# Review of a minibinder against a Catenulispora L,D-transpeptidase

The target was an L,D-transpeptidase from Catenulispora.

Target sequence: MSRSLVGLLRMATSISVLTASLLLPGSAFAAQAVGTVPGNTVPGSTGCPKHPAPVICVDLSHQRLWVQKNGKTGFPSVPIRSGRRGDATRTGWFHVFRRDEHHWSNEYSSPMPYSLFFSGGQAIHGVAEDLSRGPGSHGCVNIGVADARRLWAATTLGEAVYVWGRKPGT

Starting binder: QDDDDDPENTDDMSEEQQQAKILRMAKAYRGMSDAEKAVMREYVDSAEAAGKYSADFARRLRAKMNQ

Backbone model:
């Protein structure tokens, strides 16, 4: 009669141990410590909303761009040059509605490599020039060509864009 | 008249449209800084490589840019 010993293992099922894995306060602390800490090391980073999907964060006040997900920076902060006085880059929530790797602007007679359009004719795109020179763009978000190429590779159509602040001198 | 006189690809442009675009792009190029000119040359190379600009269009454009 092979049944008599099986009953003893019922207690060993210790199913209670599974639940007791103690919900670990430490686990909760680790989760809380990430991405929600005010005063992130990136200037202006607390101005970019925490979001479960990736967000292209555009800080006009500090002239920086990065990508974050759940408040954690994935694509590192890079310098930008945004719209000049009279041609301000629009603020608010947007999404990338068109990607054009080899865009030519007929209006401004210039190349816009790696264009990510987010608001009408305003796009994030590459330029080779020193971003600190001049008063600003005609409204687009200029970044270095190498950064634009990397951002292009790291982002997809429909990616959220959040733009806030005001470019100094506008 | 056709309102999208500026097709994305040169294969969809008339010769008249291509010539007009070459002249506008070359004029813009002459007014560029050296850094902007370098970006413009890379742009033409990449647009050709992607098939956006035909080899003939890109050759004619570069010739006009070098004048």
């Amino acid at each position: 009669m092979s049944r008599s010993l099986v009953g003893l293992l019922r207690m060993a099922t210790s199913i209670s141990v599974l639940t007791a894995s103690l919900l670990l306060p430490g686990s909760a602390f680790a989760a809380q410590a990430v991405g929600t800490v005010p005063g992130n090391t990136v200037p202006g980073s607390t101005g970019c909303p925490k979001h479960p999907a990736p967000v292209i964060c555009v800080d006009l006040s500090h002239q920086r761009l990065w990508v974050q997900k759940n408040g954690k920076t994935g694509f590192p902060s890079v310098p930008i040059r945004s719209g000049r006085r009279g041609d301000a880059t629009r603020t608010g929530w947007f999404h990338v509605f068109r990607r054009d790797e080899h865009h030519w602007s007929n209006e401004y007679s210039s190349p816009m490599p790696y264009s990510l359009f987010f608001s009408g004719g305003q796009a994030i795109h590459g330029v080779a020039e020193d971003l600190s020179r001049g008063p600003g763009s005609h409204g687009c978000v200029n970044i270095g060509v190498a950064d634009a190429r990397r951002l292009w590779a790291a982002t997809t159509l429909g990616e959220a864009v959040y733009v806030w602040g005001r470019k100094p001198g506008t | 008249q056709d309102d999208d006189d500026d097709p994305e690809n040169t294969d969809d442009m008339s010769e008249e449209q291509q010539q007009a675009k070459i002249l506008r792009m070359a004029k813009a190029y002459r007014g560029m800084s050296d850094a902007e000119k370098a970006v413009m040359r890379e742009y033409v190379d990449s647009a050709e490589a992607a098939g956006k600009y035909s080899a003939d269009f890109a050759r004619r454009l570069r010739a006009k840019m070098n004048q």

All structures and mutation effects described here were predicted by computer, not measured.

## Around the target's Trp104–Pro111 loop

Design 1 changed binder methionine 32 to aspartate, at a loop position that grazed the target's Ser109 and Pro111. Predicted binding was far weaker than for the starting design, and the binder could not be placed reliably. A charge may be poorly tolerated beside the nonpolar proline ring.

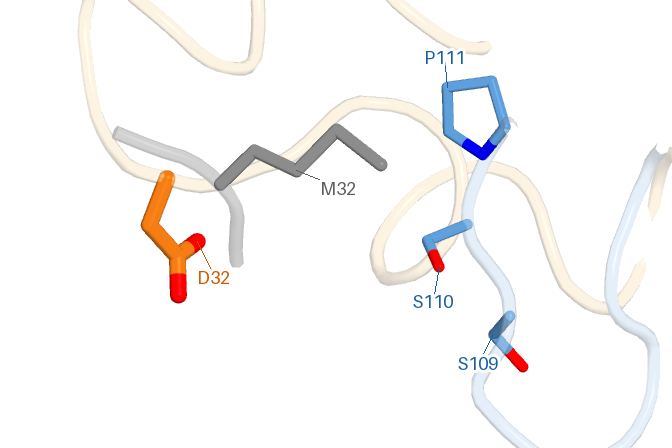
Methionine 32 to aspartate, overlaid on the earlier pose near Ser109 and Pro111, with the old side chain gray, the new one orange and target residues blue. Only one of the repeated predictions is pictured each time, with dashes for its possible hydrogen bonds; a bond that most other predictions lack is treated as absent in the text.

Design 2 combined aspartate 6 to glutamine with lysine 21 to phenylalanine. Asp6 had hydrogen-bonded to target Asn106, while Lys21 brushed Trp104 and Asn106. Predicted binding fell sharply. Gln6 lost the bond, and Phe21 lay against target Trp104, Ser110 and Pro111 in a shifted pose. The new aromatic contacts apparently did not make up for those lost, including the binder's Met25 against Trp104.

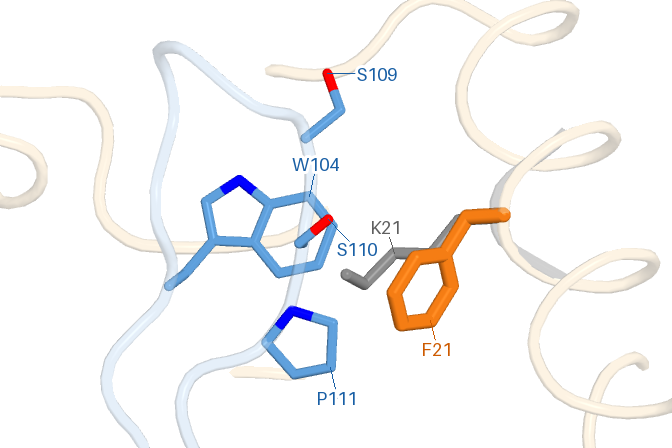
Lysine 21 to phenylalanine near target Trp104, Ser110 and Pro111, with the old binder overlaid on the new pose.

In design 3, the mutations were alanine 28 to leucine and serine 46 to threonine. Ala28 had rested against target Ser109, and Ser46 had hydrogen-bonded to His102. The pair gave much weaker predicted binding and no dependable pose. Either site may lack room for a larger side chain.

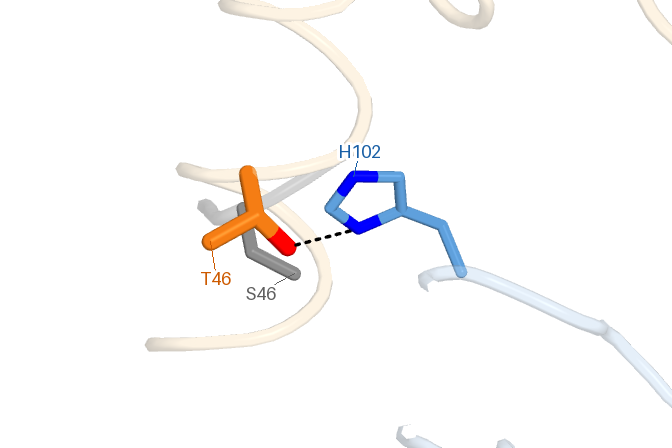
Serine 46 to threonine beside target His102.

Design 4 changed methionine 25 to leucine and tyrosine 43 to valine. Met25 had contacted target Trp104, while Tyr43 lay across His102, His103, Trp104 and Pro111 and hydrogen-bonded to the His102 backbone. Predicted binding was far weaker, with the binder's placement uncertain. The shorter, branched replacements perhaps could not reach the loop.

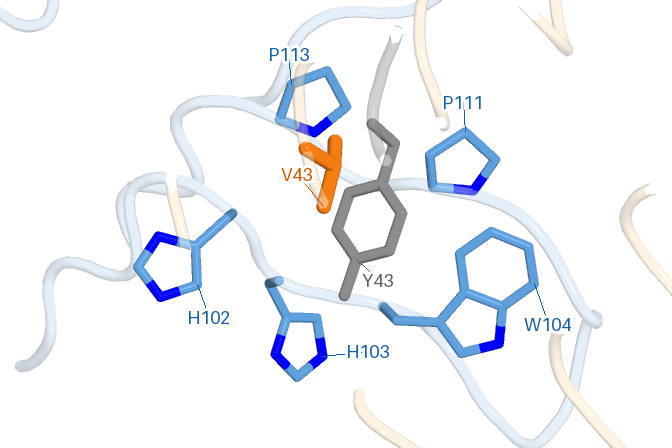
Tyrosine 43 to valine among target His102, His103, Trp104 and Pro111.

Design 5 paired alanine 28 to glutamine with alanine 50 to valine, where the alanines had touched target Ser109 and His102, respectively. Predicted binding dropped steeply, and no reliable pose emerged. Crowding at position 28 would fit both this result and design 3, though neither isolated it.

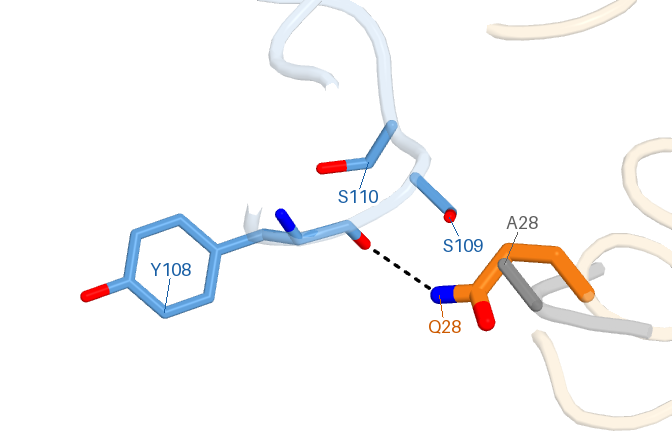
Alanine 28 to glutamine near target Tyr108, Ser109 and Ser110.

## The binder's N-terminal loop and helical face

Design 6 changed aspartate 12 to glutamine, at a loop position with no persistent target contact. Predicted binding was stronger, and this design became the current lead. Gln12 made no lasting contact either, so the contacts did not explain the gain.

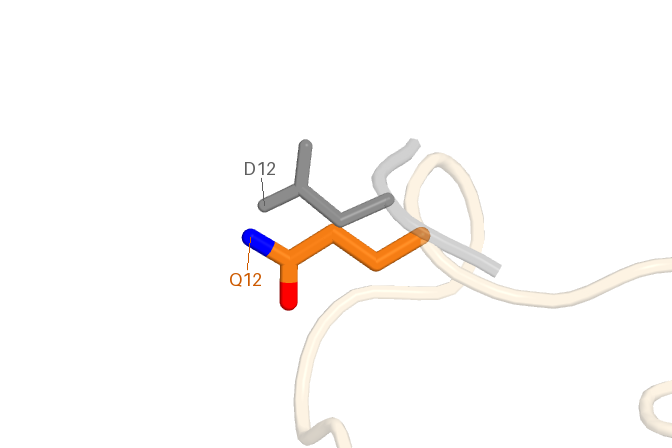
Aspartate 12 to glutamine, with no target residue close enough to show.

Design 7 added arginine 24 to glutamine and glutamate 36 to lysine to that lead. Arg24 had no regular partner, and Glu36 only skimmed target Ala128. The result was far weaker predicted binding. Gln24 hydrogen-bonded to the target's Asn106 backbone and Ser109, and Lys36 to Ser110, leaving no evident cause for the loss.

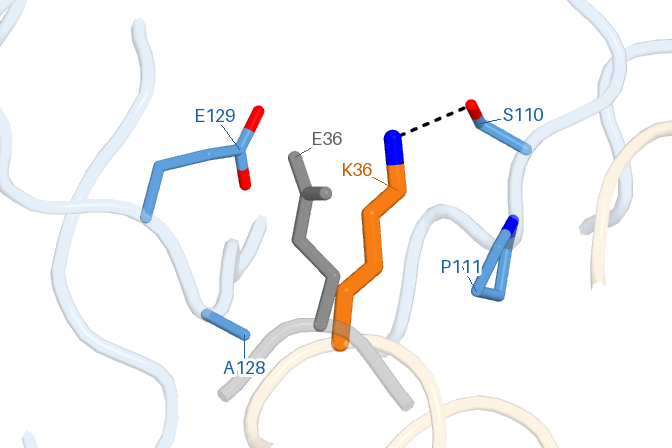
Glutamate 36 to lysine near target Ser110, Ala128 and Glu129.

Design 8 changed valine 39 to alanine and methionine 40 to leucine in the second helix. Val39 had sat against target Ala128 and Val145, and Met40 against Trp104 and Pro111. Predicted binding weakened greatly, and the complex could not be modelled with confidence. One or both mutations probably spoiled the hydrophobic fit.

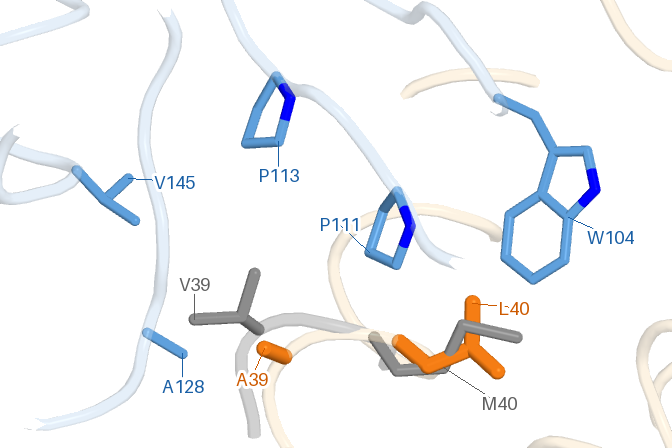
Valine 39 to alanine and methionine 40 to leucine near target Trp104, Pro111, Ala128 and Val145.

Design 9 carried aspartate 4 to asparagine and valine 39 to glutamate. Asp4 had lightly touched target His103, Trp104 and Asn106, while Val39 covered Ala128 and Val145. Predicted binding was much weaker. Asn4 gained hydrogen bonds to the target's Trp104 backbone and Asn106, but Glu39 left valine's partners for Pro111. That nonpolar patch likely disfavored a carboxylate.

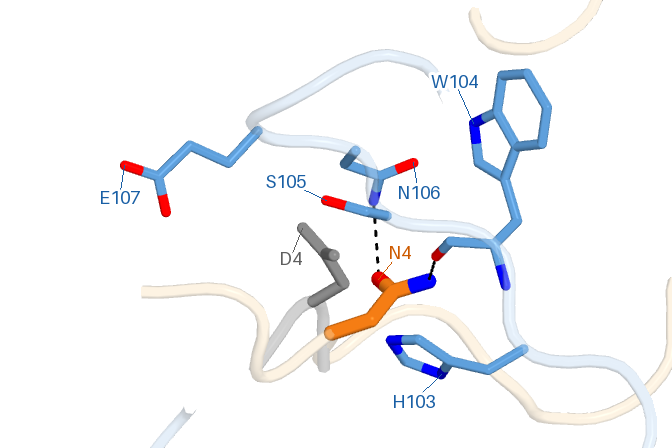
Aspartate 4 to asparagine beside target Trp104 and Asn106.

Design 10 combined methionine 40 to glycine with alanine 47 to tyrosine. Met40 had bridged target Trp104 and Pro111, and Ala47 just reached His102. A large loss in predicted binding followed. Tyr47 took over the His102 backbone bond from binder Tyr43, Gly40 scarcely met Pro111, and Val39 lost both partners. Glycine may have left a cavity and loosened the helix, though the tyrosine could also have contributed.

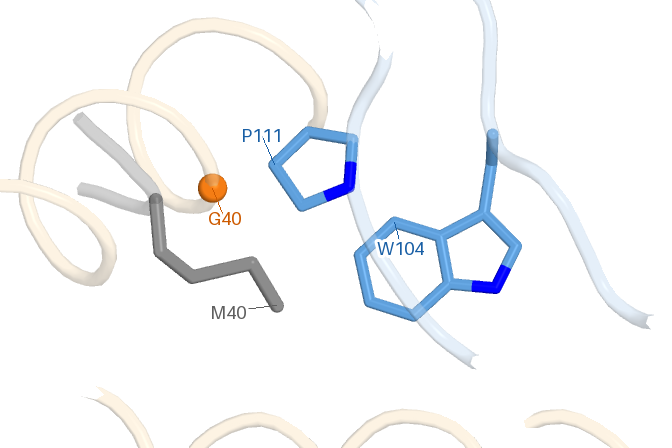
Methionine 40 to glycine beside target Trp104 and Pro111.

## Around the target's Ala128

Design 11 changed only valine 39 to tryptophan, at the contact with target Ala128 and Val145. Predicted binding was far weaker than for the current lead. Trp39 met Pro113, Val127 and Ala128 but not Val145, while binder Ala28 lost Ser109 and Met40 lost Pro111. The large ring probably disturbed how the helices sat, suggesting that size mattered as well as hydrophobicity.

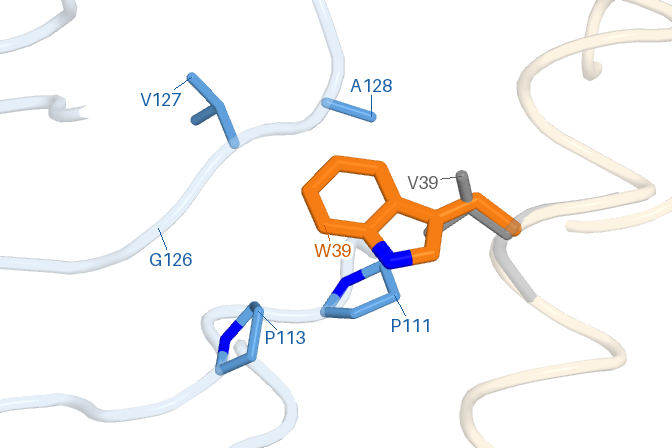
Valine 39 to tryptophan near target Pro113, Val127 and Ala128, with the old binder overlaid on the new pose.

Design 12 shortened glutamate 36 to aspartate, where the side chain had made glancing contact with target Ala128. This weakened predicted binding greatly. Asp36 kept the same faint contact and the same charge, so neither accounted for the loss.

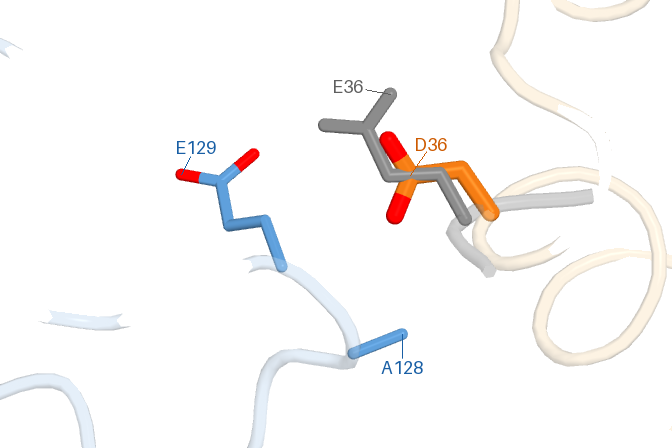
Glutamate 36 to aspartate near target Ala128 and Glu129.

## The target's His102 and the interface rim

Design 13 changed aspartate 2 to asparagine and tyrosine 43 to methionine. Asp2 had brushed target Glu107, Tyr108 and Gly121. Tyr43 had bonded to the His102 backbone and covered His102 through Trp104, along with Pro111. Predicted binding strengthened, and both mutations joined Gln12 in the current lead.

Asn2 had no stable contact. Met43 gave up the hydrogen bond but nestled against target His102, His103, Pro111 and Pro113, while binder Ala28 and Met32 gained contact with Trp104. Taken with the valine in design 4, this suggested that nonpolar reach mattered more than the hydroxyl, although neither mutation was tested alone.

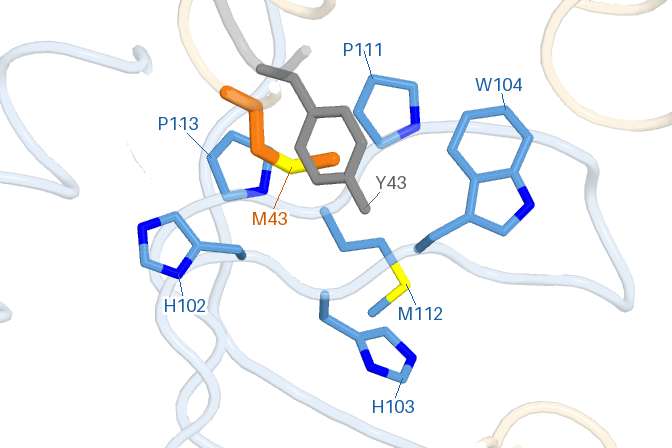
Tyrosine 43 to methionine among target His102, His103, Pro111 and Pro113.

Design 14 changed alanine 35 to lysine, at a position marginally touching target Ala128. Predicted binding was essentially unchanged, and the mutation was not kept. Lys35 stayed just as peripheral, probably facing solvent, while binder Met32 gained contact with target Pro111.

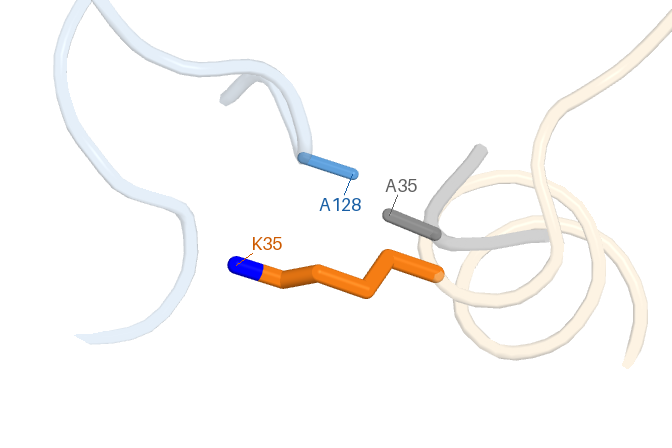
Alanine 35 to lysine beside target Ala128.

Design 15 paired arginine 24 to tyrosine with lysine 52 to isoleucine. In the current lead, Arg24 grazed target Asn106, while Lys52 formed a salt bridge with Asp100, leaned on His102 and hydrogen-bonded to its backbone. Predicted binding became far weaker, with no trustworthy pose. A bulky ring at 24 or the loss of a polar group at 52 could have been responsible.

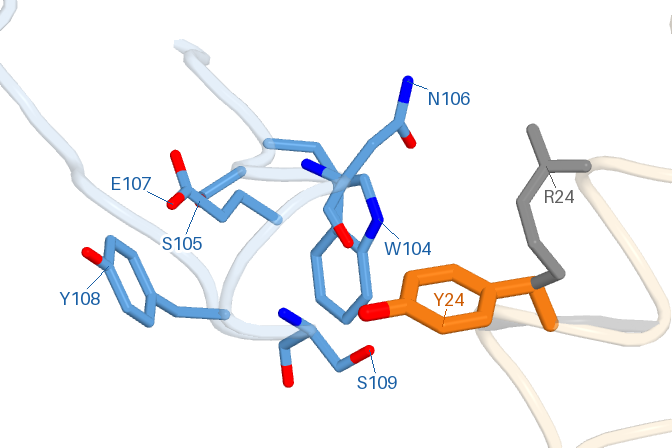
Arginine 24 to tyrosine, overlaid on the earlier pose beside target Trp104 through Ser109.

Design 16 changed asparagine 9 to lysine and lysine 52 to aspartate. Asn9 had no consistent target contact, whereas Lys52 engaged Asp100 and His102. Predicted binding was stronger, making this the current lead. Lys9 found no steady partner, Asp52 hydrogen-bonded to target His102, and binder Ser46 settled against that histidine. The salt bridge therefore seemed dispensable. Hydrogen bonding at 52, which isoleucine's side chain could not offer, may have mattered more, but the gain could not be assigned to either mutation.

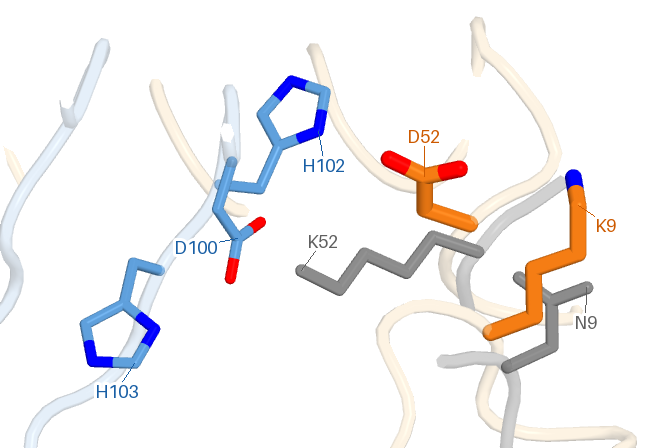
Asparagine 9 to lysine and lysine 52 to aspartate, with target Asp100, His102 and His103.

## The whole interface

Design 16 was the best overall, with a confidently modelled interface and far stronger predicted binding than the start. It carried the new residues Asn2, Lys9, Gln12, Met43 and Asp52.

Final binder: QNDDDDPEKTDQMSEEQQQAKILRMAKAYRGMSDAEKAVMREMVDSAEAAGDYSADFARRLRAKMNQ

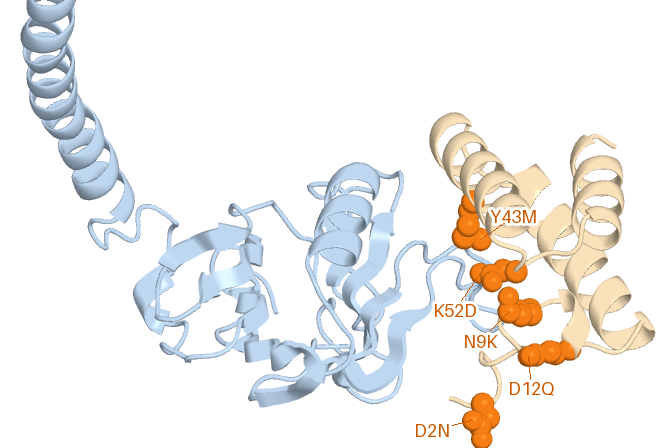
The final complex, with the target pale blue, the binder pale orange and the mutated side chains as orange spheres.

The predictions favored a closely fitted nonpolar center: binder Met25, Met32 and Met40 around target Trp104, a small Ala28 beside Trp104 and Ser109, and a valine-sized residue at 39 against Ala128 and Val145. Position 43 appeared to need a long hydrophobic side chain, with methionine reaching target His102, Pro111 and Pro113.

Around that center, the favored design used polar contacts. Binder Ser46, Asp52 and the Ala47 backbone hydrogen-bonded to target His102, binder Asp3, Asp4 and Asp6 held target Asn106, and binder Glu42 formed a salt bridge with target Arg149.

The predictions argued most directly against aspartate at binder position 32 or 36 and tryptophan at 39. Less certainly, because these mutations came in pairs, they disfavored enlarging Ala28, shrinking or charging Val39, and putting shorter side chains at 40 or 43. Extra hydrogen bonds alone were a poor guide to stronger predicted binding.